# Substitutions in a minibinder for a MazG-like protein

The target is an NTP pyrophosphohydrolase MazG-like domain-containing protein.

Target sequence: MDDTRGTTRNSPQKSAWNSSGDSPWPTVAALHAWLTEESPVPPEQQTLLRMLKLSEEVGEVAQAVIGATGQNPRKGVSHSWQDVQSELCDVIVTAMVALTALTADAGDVFDTHLAKVAERSLGPGRRRPSEA

Starting binder sequence: SGKEEVKEIEEEHKRAFRKLRDKFTEYLLEGKLNSSEDIQQVFEILQKINEQTLRKEHYEEDDVSLEDLVDELKIV

Predicted structure:
Amino acid sequence: MDDTRGTTRNSPQKSAWNSSGDSPWPTVAALHAWLTEESPVPPEQQTLLRMLKLSEEVGEVAQAVIGATGQNPRKGVSHSWQDVQSELCDVIVTAMVALTALTADAGDVFDTHLAKVAERSLGPGRRRPSEA
Amino acid sequence: SGKEEVKEIEEEHKRAFRKLRDKFTEYLLEGKLNSSEDIQQVFEILQKINEQTLRKEHYEEDDVSLEDLVDELKIV
Repeated sequence: MDDTRGTTRNSPQKSAWNSSGDSPWPTVAALHAWLTEESPVPPEQQTLLRMLKLSEEVGEVAQAVIGATGQNPRKGVSHSWQDVQSELCDVIVTAMVALTALTADAGDVFDTHLAKVAERSLGPGRRRPSEA
Repeated sequence: SGKEEVKEIEEEHKRAFRKLRDKFTEYLLEGKLNSSEDIQQVFEILQKINEQTLRKEHYEEDDVSLEDLVDELKIV
């Protein structure tokens, strides 16, 4: 008589939608490839156009913030903070596409840089930011 | 209304950017961007377009044409 040695724990099998599909970099790489095929400009020169687009997207963030805060009282509130979020996402995606144009290892380059920034700002012995 | 005025400024900015982008693309395809100064001029004009757009939104500056800033390019 085999008395209880403990119950066998059945864990649900993780599905194909699991964490490796959560990285944005495969999607960004696919977007970069599609943009490259759709452009008449040679790929090396397309990088200059991507940098121009990035600069334009940063300008759009500023426009959305001004609109959301109503900084000109006569013009009033013309944007939502959701619009600001959307414009920031456009900056992020545009910058990520530009990075994949420069290196096949964009994800690793970004992760390495983020770790460096985090160590500088969040590491042991960090100074707290002064208050404005 | 002020909301309509902001929308008009945004549309003007988009038109100015498209005009600049199209000129840059044409110069790239034609091989006319022969120096770093030529490329820098394009980015400086975009920076000026962005700055003037914010001034129009902040300060009621009506007399600056964002599209006409693109005509300041001096690439041969």

All structures and binding effects described here are computed rather than measured.

## 1. L29V/F43V/E57N

Does L29V/F43V/E57N bind better or worse than the starting design, our first template? Worse; predicted binding drops. In the template, binder L29 rests against target V41, F43 against target M51 and L52, and E57 against target Q63. Shortening these side chains may loosen the fit, but the candidate cannot be placed reliably on the target, and no single substitution can be blamed.

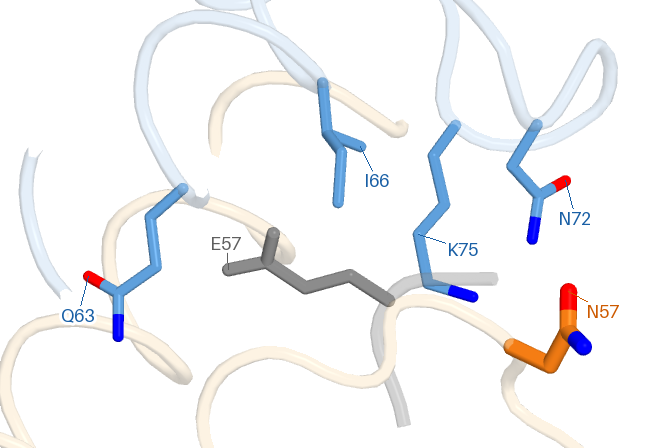
E57N laid onto the template's pose near target Q63, I66, N72 and K75, with the old side chain gray, the new one orange and target residues blue. Here and below, any dashes link polar atoms that lie close in one sampled model; a bond that most other predictions lack is treated as absent in the text.

## 2. Y59F

Is Y59F positive, negative or neutral for affinity? Most likely neutral, by prediction. Binder Y59, on helix 2, only grazes target N72, and phenylalanine makes no lasting contact, so the hydroxyl appears to matter little.

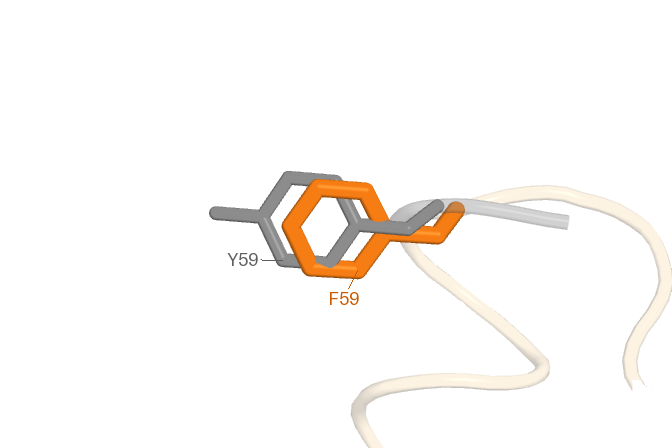
Y59F, with no target residue close enough to draw.

## 3. F17K

Could F17K weaken the interaction? Yes, it is predicted to. Binder F17, on helix 1, lies against target L52, K53 and E56, and with lysine there no dependable complex emerges. A flexible, charged chain is probably a poor replacement for the broad nonpolar ring, even with a glutamate nearby.

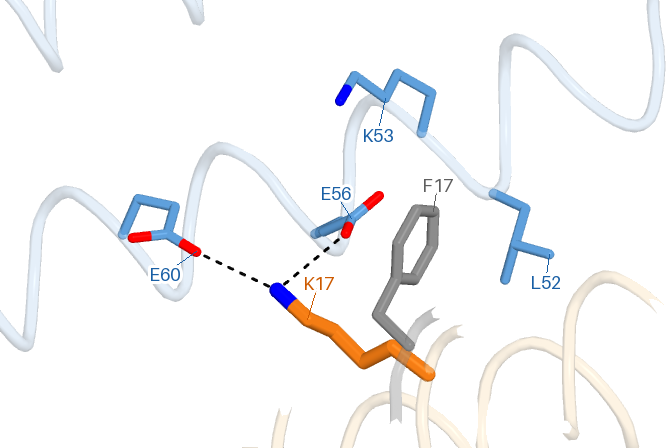
F17K beside target L52, K53, E56 and E60.

## 4. I39A/F43Y/T53R

Would I39A/F43Y/T53R be a better or worse binder to order than the template? Worse; binding is expected to fall. Along binder helix 2, I39 normally meets target L48, F43 meets target M51 and L52, and T53 meets target Q63. The candidate's position on the target is uncertain. Lost nonpolar surface, a hydroxyl in a greasy patch or a bulky arginine could each contribute.

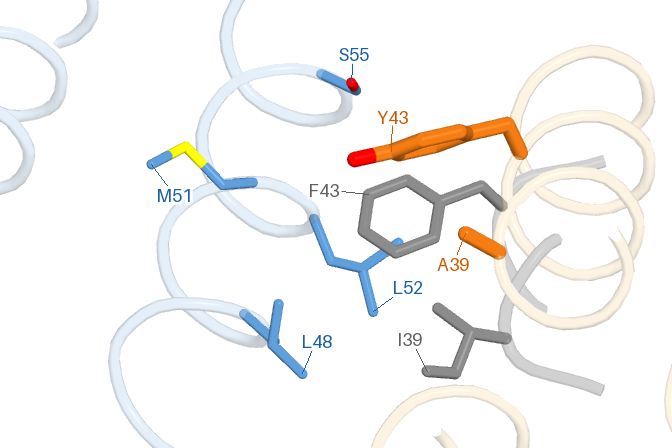
F43Y and I39A near target L48, M51, L52 and S55.

## 5. K56D

How does K56D rate for affinity? Negative, most likely, in the computed ranking. Binder K56, late in helix 2, hydrogen-bonds to target K75 through its backbone. Aspartate could in principle do the same, yet the candidate has no convincing bound arrangement. The contacts do not explain this result.

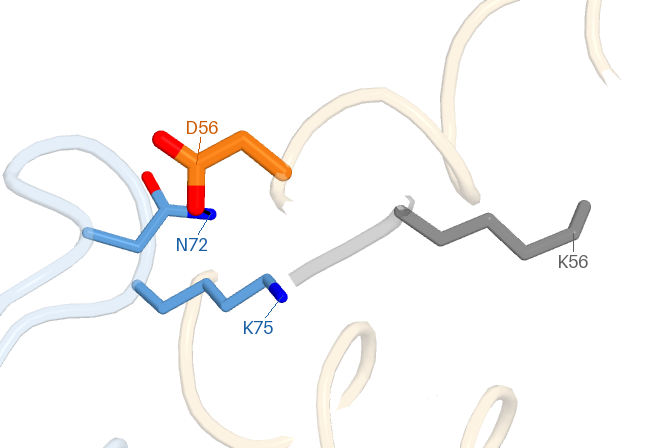
K56D near target N72 and K75.

## 6. H13K/F17H

Might H13K/F17H loosen the binder's hold? Yes, a weaker hold is predicted. On helix 1, binder H13 touches target E56 and hydrogen-bonds to target Q63, a turn away from F17. The new side chains cannot be located with confidence. The loss agrees with F17K in suggesting that position 17 dislikes polar residues, although H13K may share the blame.

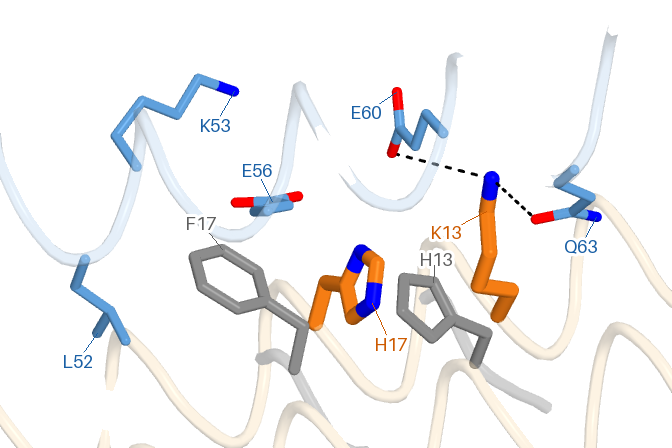
F17H and H13K with target L52, K53, E56, E60 and Q63.

## 7. E57L/E60D

Does E57L/E60D bind better or worse than the template? Far better; predicted binding rises sharply. Binder L57 keeps the contact with target Q63 and the backbone hydrogen bond to target N72, and it also reaches target I66. In the following loop, binder D60 retains the glutamate's hydrogen bond to target N72 and its salt bridges with R74 and K75.

Leucine may suit the nonpolar I66, while the shorter aspartate may hold the same partners with less flexibility. Their effects are not separated here, and both enter the template.

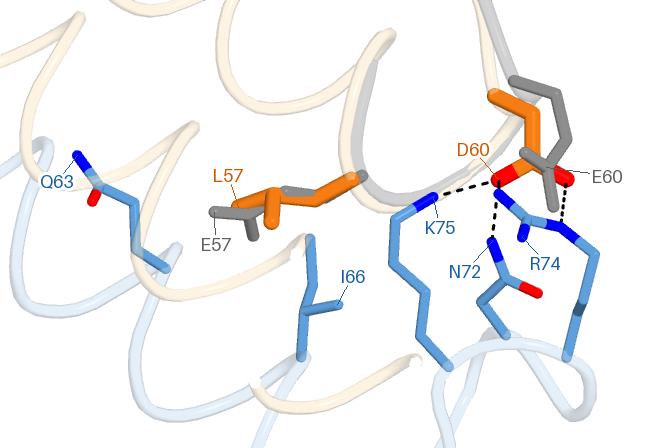
E57L and E60D with target Q63, I66, N72, R74 and K75.

## 8. L46A

Is L46A a gain, a loss or neither for affinity? Most likely a gain, as modelled. Binder L46, midway along helix 2, presses against target L52, S55 and E56, whereas alanine only brushes L52 and S55. Meanwhile, binder H13 settles against target Q63, and binder F17 trades target K53 for S55. The smaller residue may let its neighbours seat better. A46 joins the template.

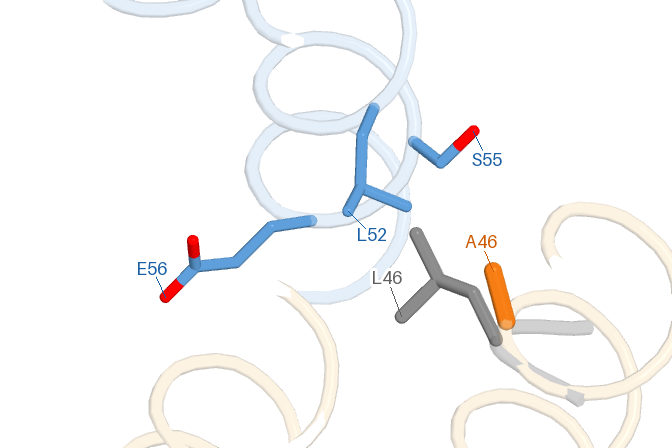
L46A beside target L52, S55 and E56.

## 9. E10A/F17L/L57Y

Could E10A/F17L/L57Y weaken the interaction? Yes, and the predicted loss is large. Binder A10 gives up the hydrogen bond to target H79, and L17 keeps target E56 but loses L52 and S55. Binder Y57 adds a hydrogen bond to target Q63, while the backbone bond from binder K56 to target K75 disappears. The losses plausibly outweigh the new bond, though their shares are unknown.

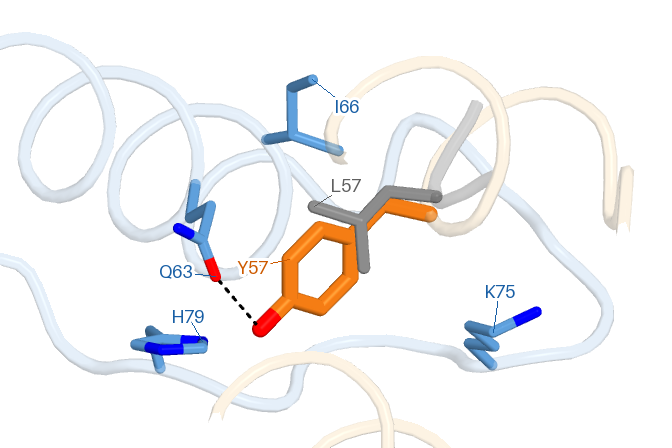
L57Y among target Q63, I66, K75 and H79.

## 10. A46H

Is A46H better or worse at binding than the template? Far worse, according to the prediction. Histidine fits against target L52 and S55 more closely than alanine and hydrogen-bonds to the L52 backbone. However, binder F17 loses target S55, and binder L20 loses target L52. Since alanine outranks both leucine and histidine, bulk here probably interferes with more useful contacts nearby.

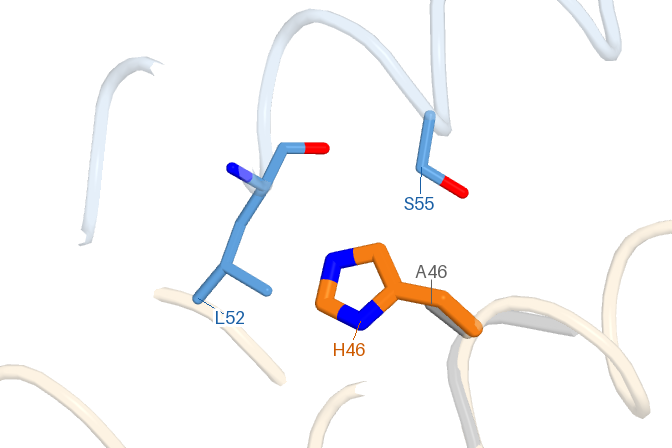
A46H beside target L52 and S55.

## 11. L20W/D60E

How does L20W/D60E rate for affinity? Strongly negative, by prediction. On helix 1, binder W20 still meets target L52, but binder F17 loses that residue and F43 loses target M51, which suggests crowding. Binder E60 keeps target N72 and R74 but lacks aspartate's salt bridge to K75. Either substitution, or both, could be responsible.

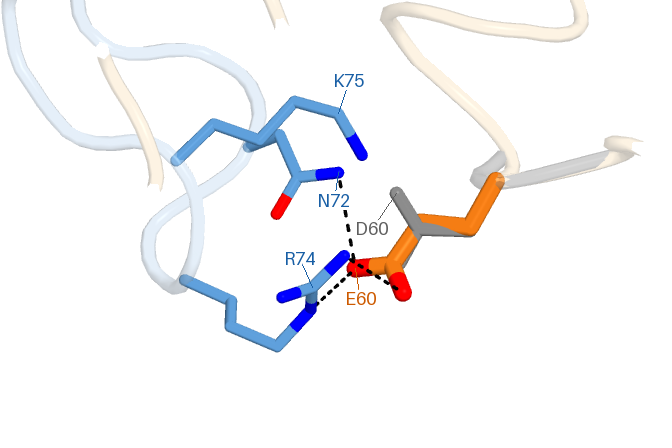
D60E with target N72, R74 and K75.

## 12. L20A

Might L20A loosen the binder's hold? Yes, it is expected to loosen it greatly. Binder L20 leans on target L52, and with alanine there is no trustworthy placement of the binder. A methyl group is probably too small to cover this nonpolar spot, and it may also give the binder's own fold less support.

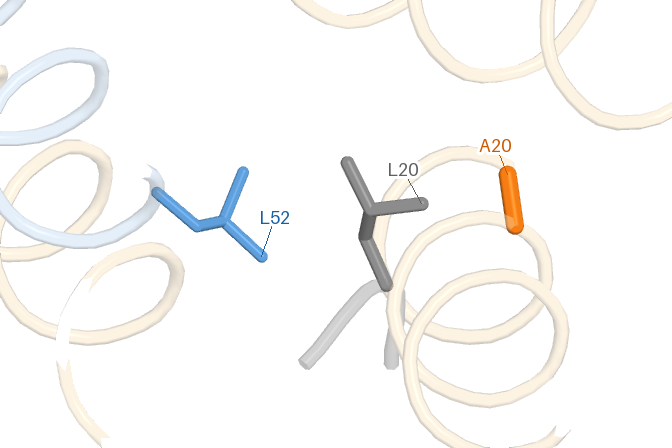
L20A laid onto the template's pose beside target L52.

## 13. I9Q/N50T

Would I9Q/N50T bind better or worse than the template? Far worse; computed binding drops steeply. Binder N50, on helix 2, hydrogen-bonds to the backbone of target S55, while threonine merely skims S55 and G59. On helix 1, Q9 loses isoleucine's faint touch on target K75. The missing hydrogen bond is a plausible cause, but neither substitution is tested alone.

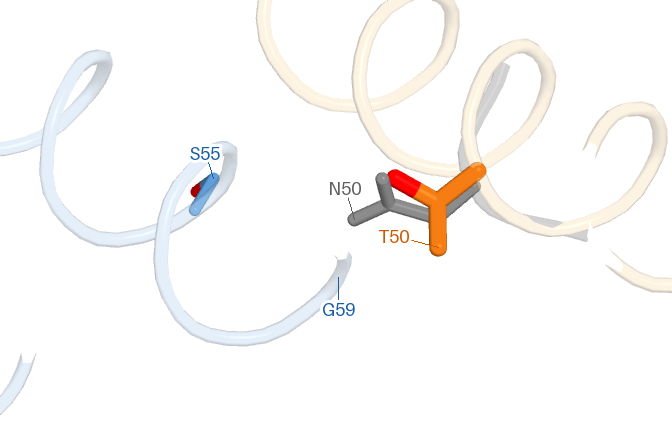
N50T near target S55 and G59.

## 14. K3A/F24V/H58L

Is K3A/F24V/H58L positive, negative or neutral for affinity? Most likely positive, as computed. Binder V24 reaches target L48, L49 and L52, just as phenylalanine does. Near the end of helix 2, L58 keeps target Q71 and adds I66 and a backbone hydrogen bond to N72. Binder A3 has only a light touch on target K75 and S78, where lysine rests on S78. Leucine's nonpolar fit with I66 may help, but credit belongs to the group, and all three enter the template.

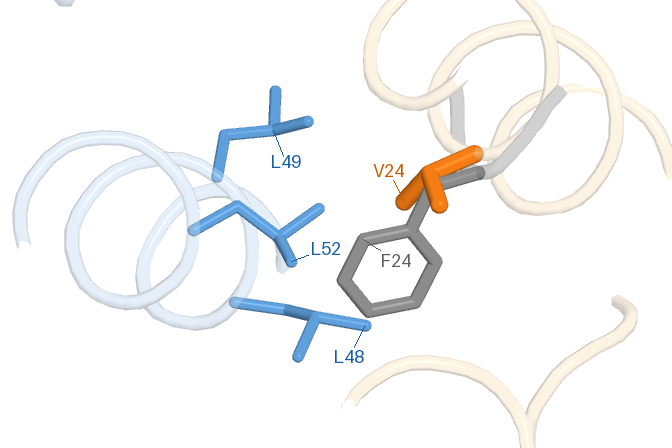
F24V against target L48, L49 and L52.

## 15. R21Q/T25I/S65D

Could R21Q/T25I/S65D weaken the interaction? Unlikely; predicted binding stays similar. Replacing binder R21 removes a salt bridge with target E56, but also a like-charge encounter with target K53, so the effects may cancel. Further along helix 1, I25 keeps target V41 and adds L49. Binder loop position 65 has no stable contact either way. The template is unchanged.

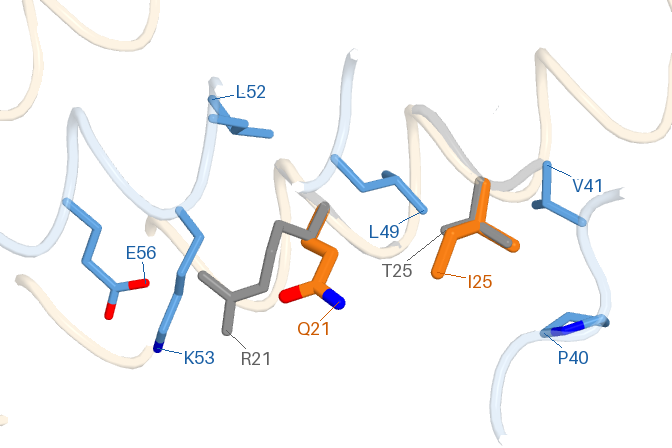
R21Q and T25I with target P40, V41, L49, L52, K53 and E56.

## 16. K14T

Is K14T a better or worse binder than the template? Neither; it is predicted to be about the same. Binder K14, on helix 1, forms a salt bridge with target E60, whereas threonine scarcely reaches target E56 and E60. Salt bridges often contribute little when water competes for the charges, which may apply here. The template keeps K14.

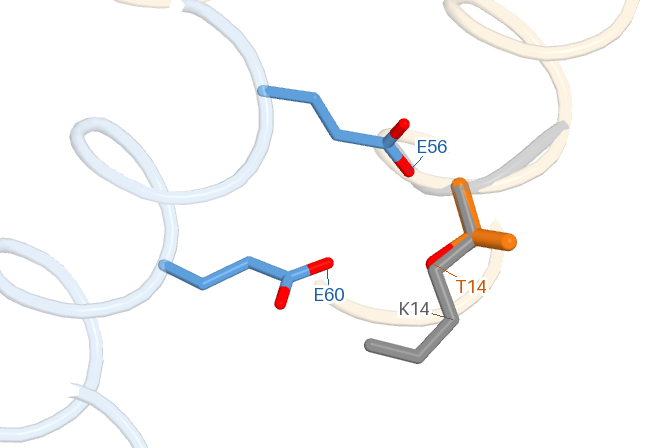
K14T near target E56 and E60.

## 17. E5M/L28A/L29D

How does E5M/L28A/L29D rate for affinity? Negative, most likely, by prediction. Binder M5 touches target K75 but cannot form glutamate's salt bridges with R74 and K75. At the other end of helix 1, A28 swaps target V41 for Q45, and D29 lets go of target P40 and V41. Both the lost charge pairing and the lost nonpolar cover may matter.

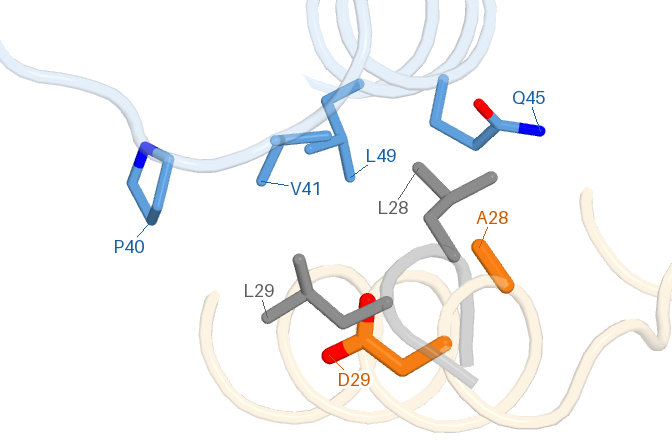
L28A and L29D near target P40, V41, Q45 and L49.

## What this target wants from a binder

The best design is candidate 14, which carries K3A/F24V/L46A/E57L/H58L/E60D and is predicted to bind far better than the start, with a confidently modelled interface.

Its sequence: SGAEEVKEIEEEHKRAFRKLRDKVTEYLLEGKLNSSEDIQQVFEIAQKINEQTLRKLLYDEDDVSLEDLVDELKIV

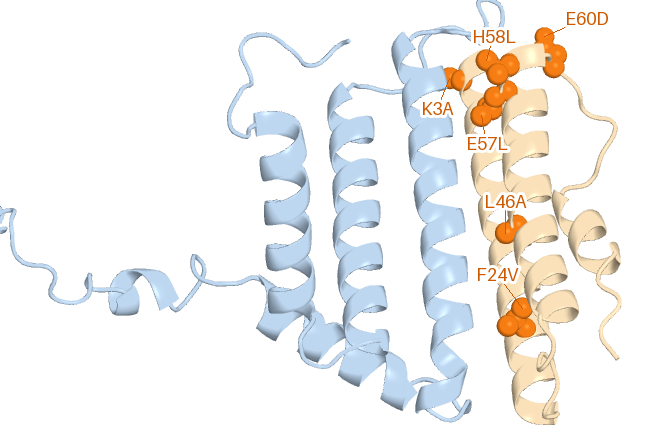
The whole final complex, with the target pale blue, the binder pale orange and side chains that differ from the start as orange spheres.

The predictions favor nonpolar side chains of the right size around target L52. The clearest evidence is for binder F17 and L20, with a small alanine at 46 apparently leaving them room. Binder V24 and F43 extend this patch, while L28 and L29 cover target V41.

Toward target I66 and the loop beyond it, they favor leucines at binder positions 57 and 58, with acidic E5 and D60 facing target R74 and K75. Binder E10, H13 and N50 supply hydrogen bonds to target H79, Q63 and S55, respectively. These preferences come from grouped substitutions and are less certain.

Binder positions 14 and 59 look tolerant of the changes tried. Elsewhere, the predictions favor avoiding a polar residue at 17, bulk at 46 and a much smaller side chain at 20, and probably a much larger one at 20 as well.